A phenylalanine on a loop marked the binding site of the target, a DUF4440 domain-containing protein from Pseudoalteromonas. A 91-residue minibinder met its ring with nonpolar side chains from its first and fifth helices.

Target sequence: MDILEKIVALEQGLHTPQMRSDIERISDYIHDEFYEDGLFSKGMTKADILTGLKHEDLSKHKIVSEDYKLVSQSRTQVIITYISALESALGERSYHAQRHSTWCRCSDDKWRLISHSATLI

Starting binder: SVPKTEKDLLEVVKEVLKGEDLDEILLSLIEWQGMMLEDETKKYLVRKFPKKELREFIKELRKAKTAEEVIEVMGKFHKIVPKLVKEYDKE

Predicted structure:
Amino acid sequence: MDILEKIVALEQGLHTPQMRSDIERISDYIHDEFYEDGLFSKGMTKADILTGLKHEDLSKHKIVSEDYKLVSQSRTQVIITYISALESALGERSYHAQRHSTWCRCSDDKWRLISHSATLI
Amino acid sequence: SVPKTEKDLLEVVKEVLKGEDLDEILLSLIEWQGMMLEDETKKYLVRKFPKKELREFIKELRKAKTAEEVIEVMGKFHKIVPKLVKEYDKE
Repeated sequence: MDILEKIVALEQGLHTPQMRSDIERISDYIHDEFYEDGLFSKGMTKADILTGLKHEDLSKHKIVSEDYKLVSQSRTQVIITYISALESALGERSYHAQRHSTWCRCSDDKWRLISHSATLI
Repeated sequence: SVPKTEKDLLEVVKEVLKGEDLDEILLSLIEWQGMMLEDETKKYLVRKFPKKELREFIKELRKAKTAEEVIEVMGKFHKIVPKLVKEYDKE
């Protein structure tokens, strides 16, 4: 399997309501040292993200994404970029963003998200 | 009202700030965190958010002239909202 395809599948998995609603499961895909700069936020930790997900209403919007590109890769690290938006039940899109994600291959051989950033475009 | 792109951010801010109800303004700004919080969580935030600080954020947002200035002010807002969500999570 192409490494970009593997990492994109992992990233897109984090966008699904099935994963976002399963805190124990999603937690195992996020590195303990995780750090995020969001559209309007700075310095979000893994604990911050998990707490937010526990209170997220998953019924009204879905995350859509496209234009995935590989920025760099090594045996233990992959960096990707992509374009995203939130899509309402009526198909209206908002929060158009350029995103960067860094995934690392941990000592247990599992890939985990270790950093993420977003910029409104 | 929510921002779609960087280009429309100032217009969205002006539209949100035309409201006279502090609770409605607060709910609009919470939505900008890129999350759709559950109704029970939003009710907690409306009850607990310090209104003096909210009025100060509104004043700063009215002065903003660029998308970058809006994002900077929202970064300060962000320090309070996640704290309150964590507080609610422990109840």

Besides this residue, Phe40, the target offered Tyr95 and His96 to the binder's N-terminal loop, and His55 to helix 5 and the stretch following helix 2. All structures and binding effects were computed, not measured. Each variant's swaps were made in the reference, the best binder up to that point, and judged against it.

## Variant 1: positions 32 and 36

Trp32→Tyr with Met36→Lys gave a large predicted loss. Binder Trp32 had only grazed target Phe40 and Tyr95, while Met36 had rested against target His61 and hydrogen-bonded to Asp57, backbone to backbone. The variant could not be placed reliably, so its contacts offered no explanation.

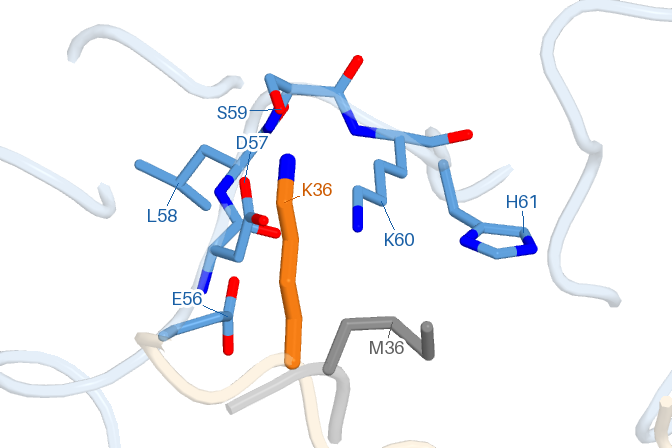
Met36→Lys, overlaid on the earlier pose beside target Glu56 through His61, with the old side chain gray, the new one orange and target residues blue. These views use one predicted model apiece and draw its polar contacts as dashes; only those that persist from model to model count as bonds in the text.

## Variant 2: position 4

Lys4→His was predicted to weaken binding. The lysine, in the N-terminal loop, had formed a salt bridge with target Glu92, touched Ser94 and made backbone hydrogen bonds with Tyr95 and His96. Histidine merely leaned on target His96. Shorter and mostly uncharged, it probably held the loop in place less well.

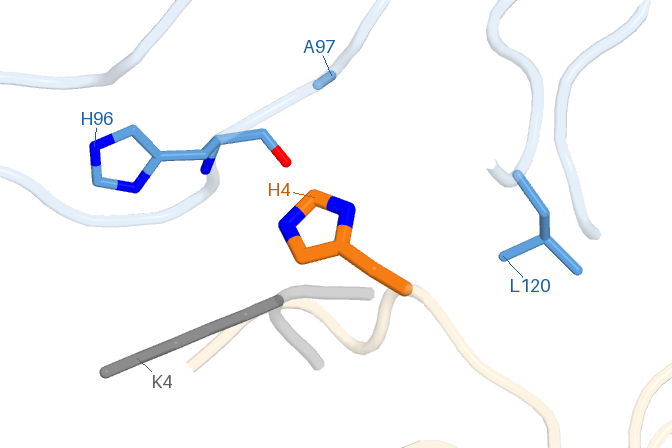
Lys4→His near target His96, Ala97 and Leu120, with the old binder overlaid on the new pose.

## Variant 3: positions 9 and 75

Leu9→Lys with Gly75→Ala left predicted binding about the same and was not kept. In helix 1, Lys9 still lay against target Phe40 and added a hydrogen bond to the Leu39 backbone, while binder Ala75 found no lasting partner. The pose shifted, and target Tyr95 traded contacts with the binder's N-terminus for new ones with helix 2.

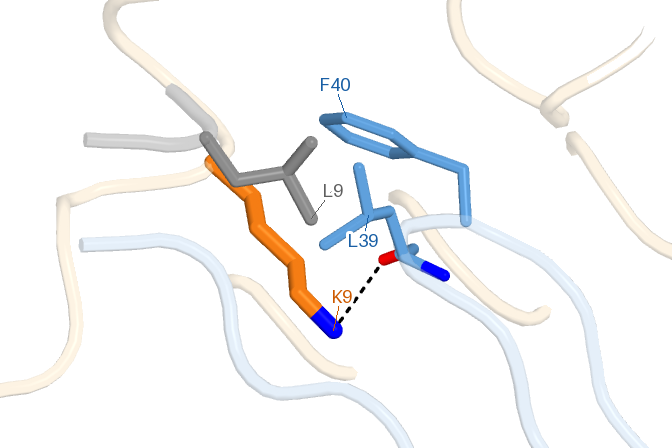
Leu9→Lys near target Leu39 and Phe40, with the old binder overlaid on the new pose.

## Variant 4: positions 38 and 86

For Glu38→Trp with Lys86→Gly, the predicted effect was negative. Tryptophan preserved its loop's contacts with target His55 and reached Glu56 and Asp57. Glycine, however, gave up a salt bridge to target Asp48 and may have loosened helix 5, possibly outweighing the added contacts.

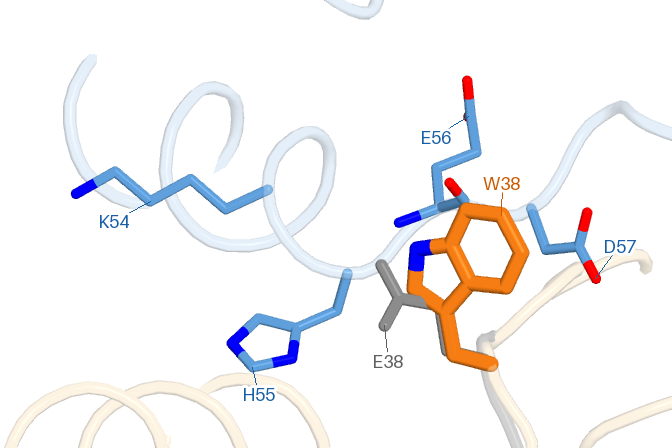
Glu38→Trp beside target Lys54, His55, Glu56 and Asp57.

## Variant 5: positions 3 and 78

The variant carrying Pro3→Trp and His78→Thr was expected to be a weaker binder. Proline's packing and backbone hydrogen bond with target Tyr95 gave way to tryptophan contact with His96, and neighbouring contacts vanished, suggesting a displaced N-terminal loop. In helix 5, threonine kept target Ser41 but exchanged Met44 for Phe40. Either swap could have contributed.

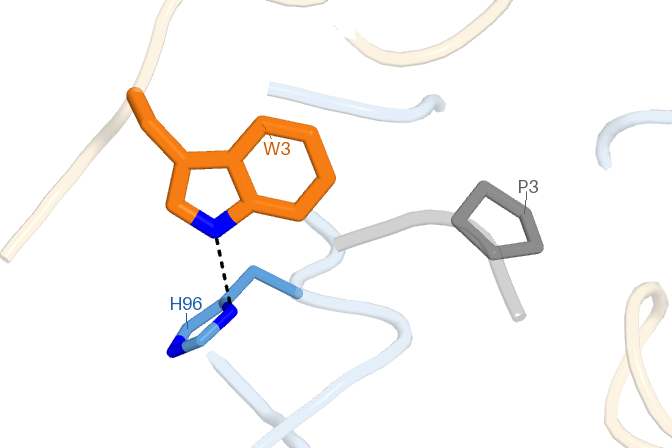
Pro3→Trp near target His96, with the old binder overlaid on the new pose.

## Variant 6: position 31

Glu31→Arg brought a predicted loss. This helix 2 position kept its backbone hydrogen bond to target Tyr95, but binder Lys4 lost its own, and binder Leu9 left target Phe40. Although other contacts formed, the charge reversal may have unsettled the N-terminal region.

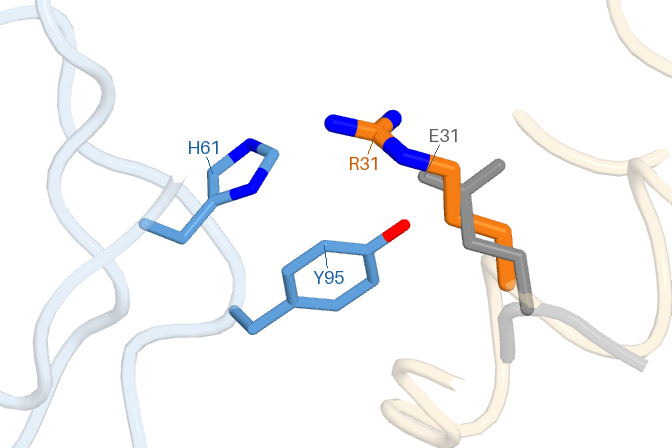
Glu31→Arg beside target His61 and Tyr95.

## Variant 7: positions 32 and 85

Trp32→Val with Val85→Leu was predicted to strengthen binding greatly, and this variant became the reference. Binder residue 32 still only brushed target Phe40 and Tyr95, and residue 85 still met target His55. Nearby, binder Gln33 gained contact with target Phe40. Removing the bulky ring may have eased the fit, or the longer leucine may have suited His55 better, but the contacts did not explain so large a gain.

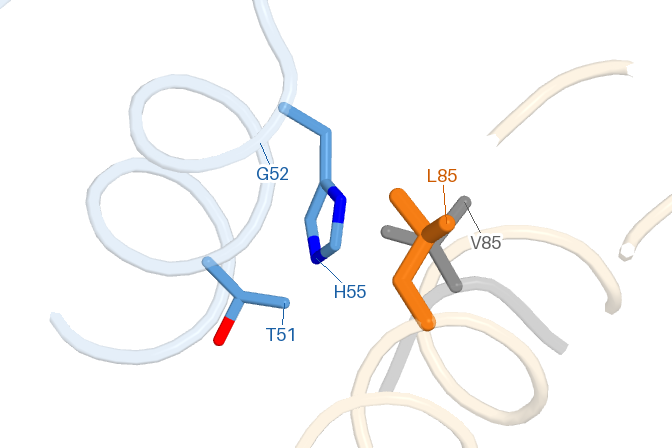
Val85→Leu beside target Thr51, Gly52 and His55.

## Variant 8: position 38

Glu38→Lys had a neutral predicted effect, so the reference stood. Lysine retained the contacts with target His55, hydrogen-bonded to the Lys54 backbone and lay along Glu56 and Asp57. A positive charge beside those acids brought no evident benefit.

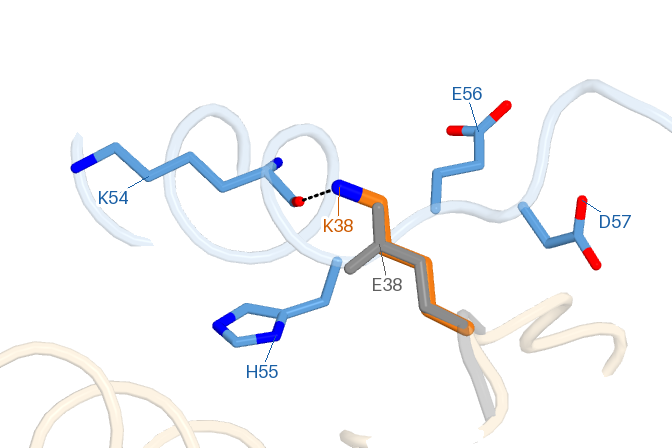
Glu38→Lys beside target Lys54, His55, Glu56 and Asp57.

## Variant 9: positions 4 and 31

The predicted effect of Lys4→Phe with Glu31→Ile was negative. Isoleucine preserved the backbone bond from position 31 to target Tyr95. Phenylalanine settled on target Leu120, abandoning lysine's salt bridge and backbone bonds, while binder Val2 and Pro3 left target Tyr95. As with histidine at position 4, a disturbed loop was a plausible cause.

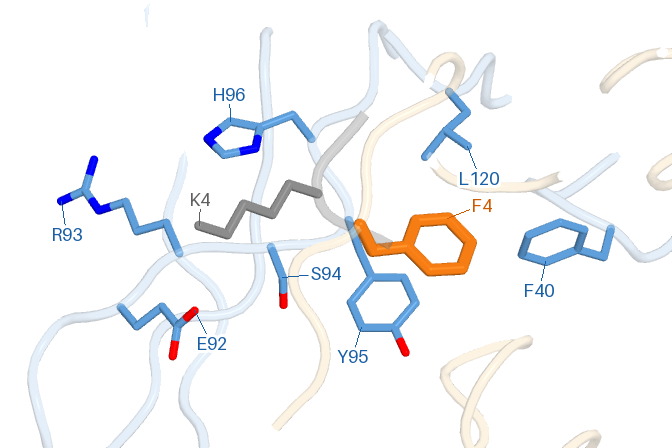
Lys4→Phe among target Phe40, Glu92 through His96, and Leu120.

## Variant 10: position 82

Pro82→Ile produced a predicted gain and was carried forward. Proline had scarcely reached target Met44 and Asp48, whereas isoleucine sat against both. Binder Lys79 also gained a hydrogen bond to the backbone of target Lys42. The larger nonpolar side chain probably suited the methionine, and removing proline may have steadied helix 5.

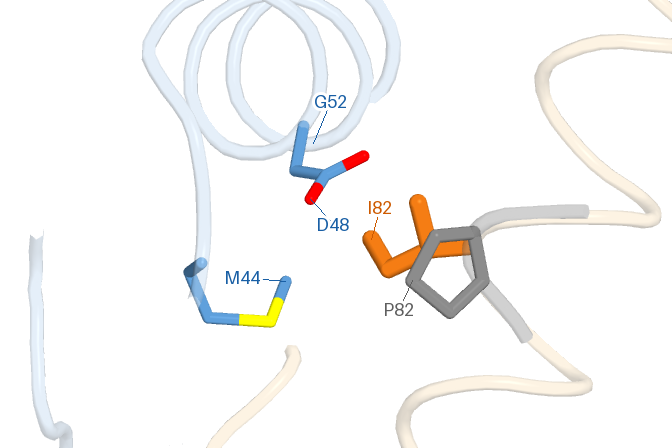
Pro82→Ile beside target Met44, Asp48 and Gly52.

## Variant 11: position 9

Leu9→Phe was predicted to weaken binding. Both side chains touched target Phe40, but binder Lys4 lost its backbone bonds to target Tyr95 and His96. Since flexible lysine had been tolerated here in variant 3, the rigid ring's bulk was the likely difficulty.

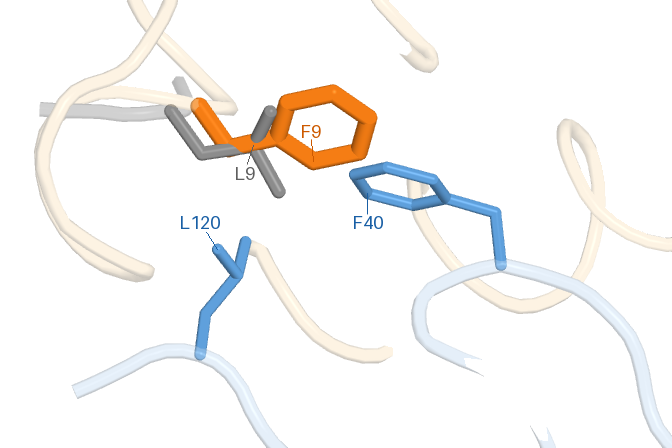
Leu9→Phe beside target Phe40 and Leu120.

## Variant 12: positions 5 and 38

With Thr5→Ser and Glu38→Lys, predicted binding hardly changed, and neither was kept. The smaller serine lost threonine's close fit against target His96 and Ile121, while lysine again reached the backbone of target Lys54. Threonine's extra methyl group appeared dispensable in this pairing.

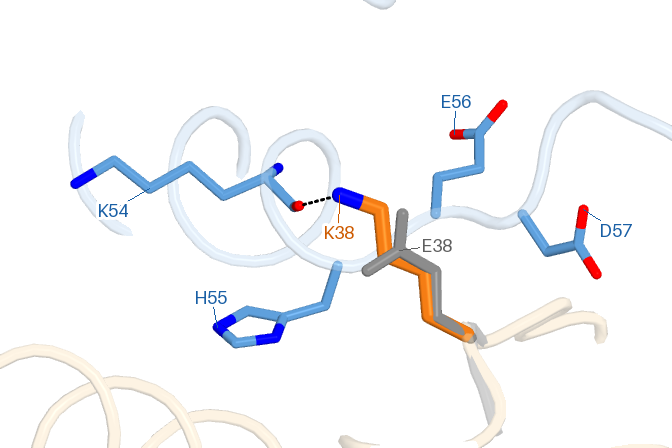
Glu38→Lys alongside target Lys54 through Asp57.

## Variant 13: positions 71 and 78

Ile71→Trp with His78→Met was expected to make a much weaker binder. Tryptophan extended beyond target Phe40 to Leu39 and Lys42, but methionine lost histidine's hold on target Ser41 and Met44. The backbone bonds from binder Lys4 also disappeared. Crowding near the target's Phe40 loop, loss of the histidine, or both could have been responsible.

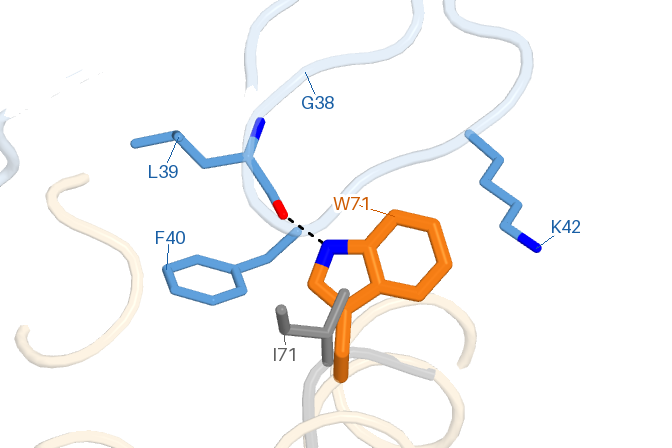
Ile71→Trp beside target Gly38, Leu39, Phe40 and Lys42.

## Variant 14: positions 36 and 38

Met36→Phe with Glu38→Phe gave neither a predicted gain nor a loss, leaving the reference unchanged. The rings added contact with target Leu86 and Glu56, respectively. Backbone bonds to target Asp57 and His55 persisted, suggesting that this binder loop relied largely on its main chain.

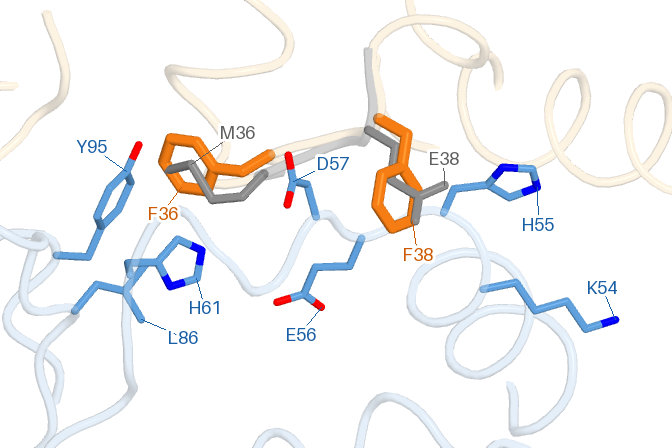
Met36→Phe and Glu38→Phe among target Lys54 through Asp57, His61, Leu86 and Tyr95.

## Variant 15: positions 35 and 37

Met35→Asn with Leu37→Phe was predicted to bind about as well as the reference and was not adopted. Binder residue 35 had no stable target contact in either form, and phenylalanine rested on target His55 as leucine had.

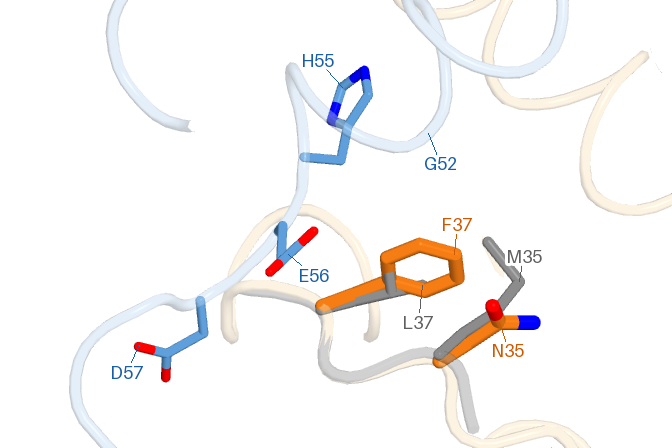
Leu37→Phe and Met35→Asn with target Gly52, His55, Glu56 and Asp57.

## Variant 16: positions 33 and 75

For Gln33→Ala with Gly75→Lys, the predicted effect was positive, and both were kept. Alanine largely withdrew from target Phe40, while lysine covered Phe40 and Ser41, which glycine had only skimmed. Binder His78 also reached the ring. Lysine's long hydrocarbon stem may have used room freed by alanine, though neither swap was tested alone.

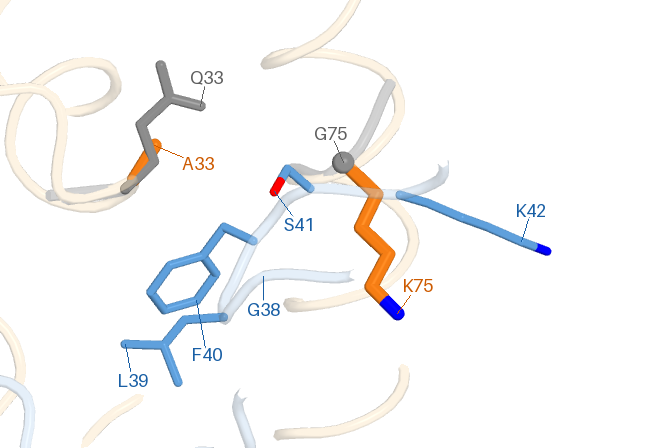
Gly75→Lys and Gln33→Ala beside target Gly38 through Lys42.

## The resulting binder and the target's preferences

Variant 16 was the best design overall, with a large predicted gain over the start. It carried Trp32→Val, Gln33→Ala, Gly75→Lys, Pro82→Ile and Val85→Leu.

Final binder: SVPKTEKDLLEVVKEVLKGEDLDEILLSLIEVAGMMLEDETKKYLVRKFPKKELREFIKELRKAKTAEEVIEVMKKFHKIVIKLLKEYDKE

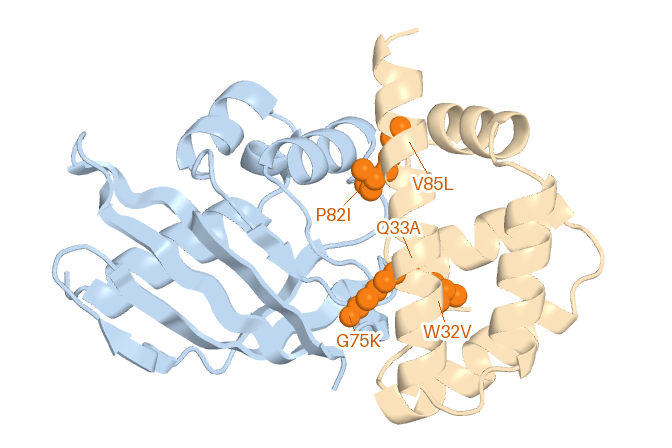
The whole final complex, with the target pale blue, the binder pale orange and side chains that differ from the start as orange spheres.

The predictions favored surrounding target Phe40 with aliphatic surface from binder Leu9, Ile71, Met74 and the stem of Lys75, alongside smaller residues at 32 and 33. Along helix 5, they favored His78 and a nonpolar Ile82 against target Met44, Leu85 against target His55, and a positive Lys86 opposite target Asp48. Of the retained swaps, only Pro82→Ile was tested alone.

Backbone hydrogen bonds carried much of the remaining interface. Binder residues 36 to 38 tolerated phenylalanine, and 38 also lysine, without predicted benefit. The N-terminal loop seemed more demanding, with Pro3 and Lys4 preferred for pairing with target Tyr95 and His96. The predictions argued against aromatic rings at binder positions 4 and 9 and arginine at 31. Less certainly, because the swaps came in pairs, they also disfavored tryptophan at 3 or 71, lysine at 36, glycine at 86 and replacing His78. The recurring warning sign in designs predicted to bind more weakly was lost backbone pairing between the N-terminal loop and target Tyr95, even when new contacts appeared elsewhere.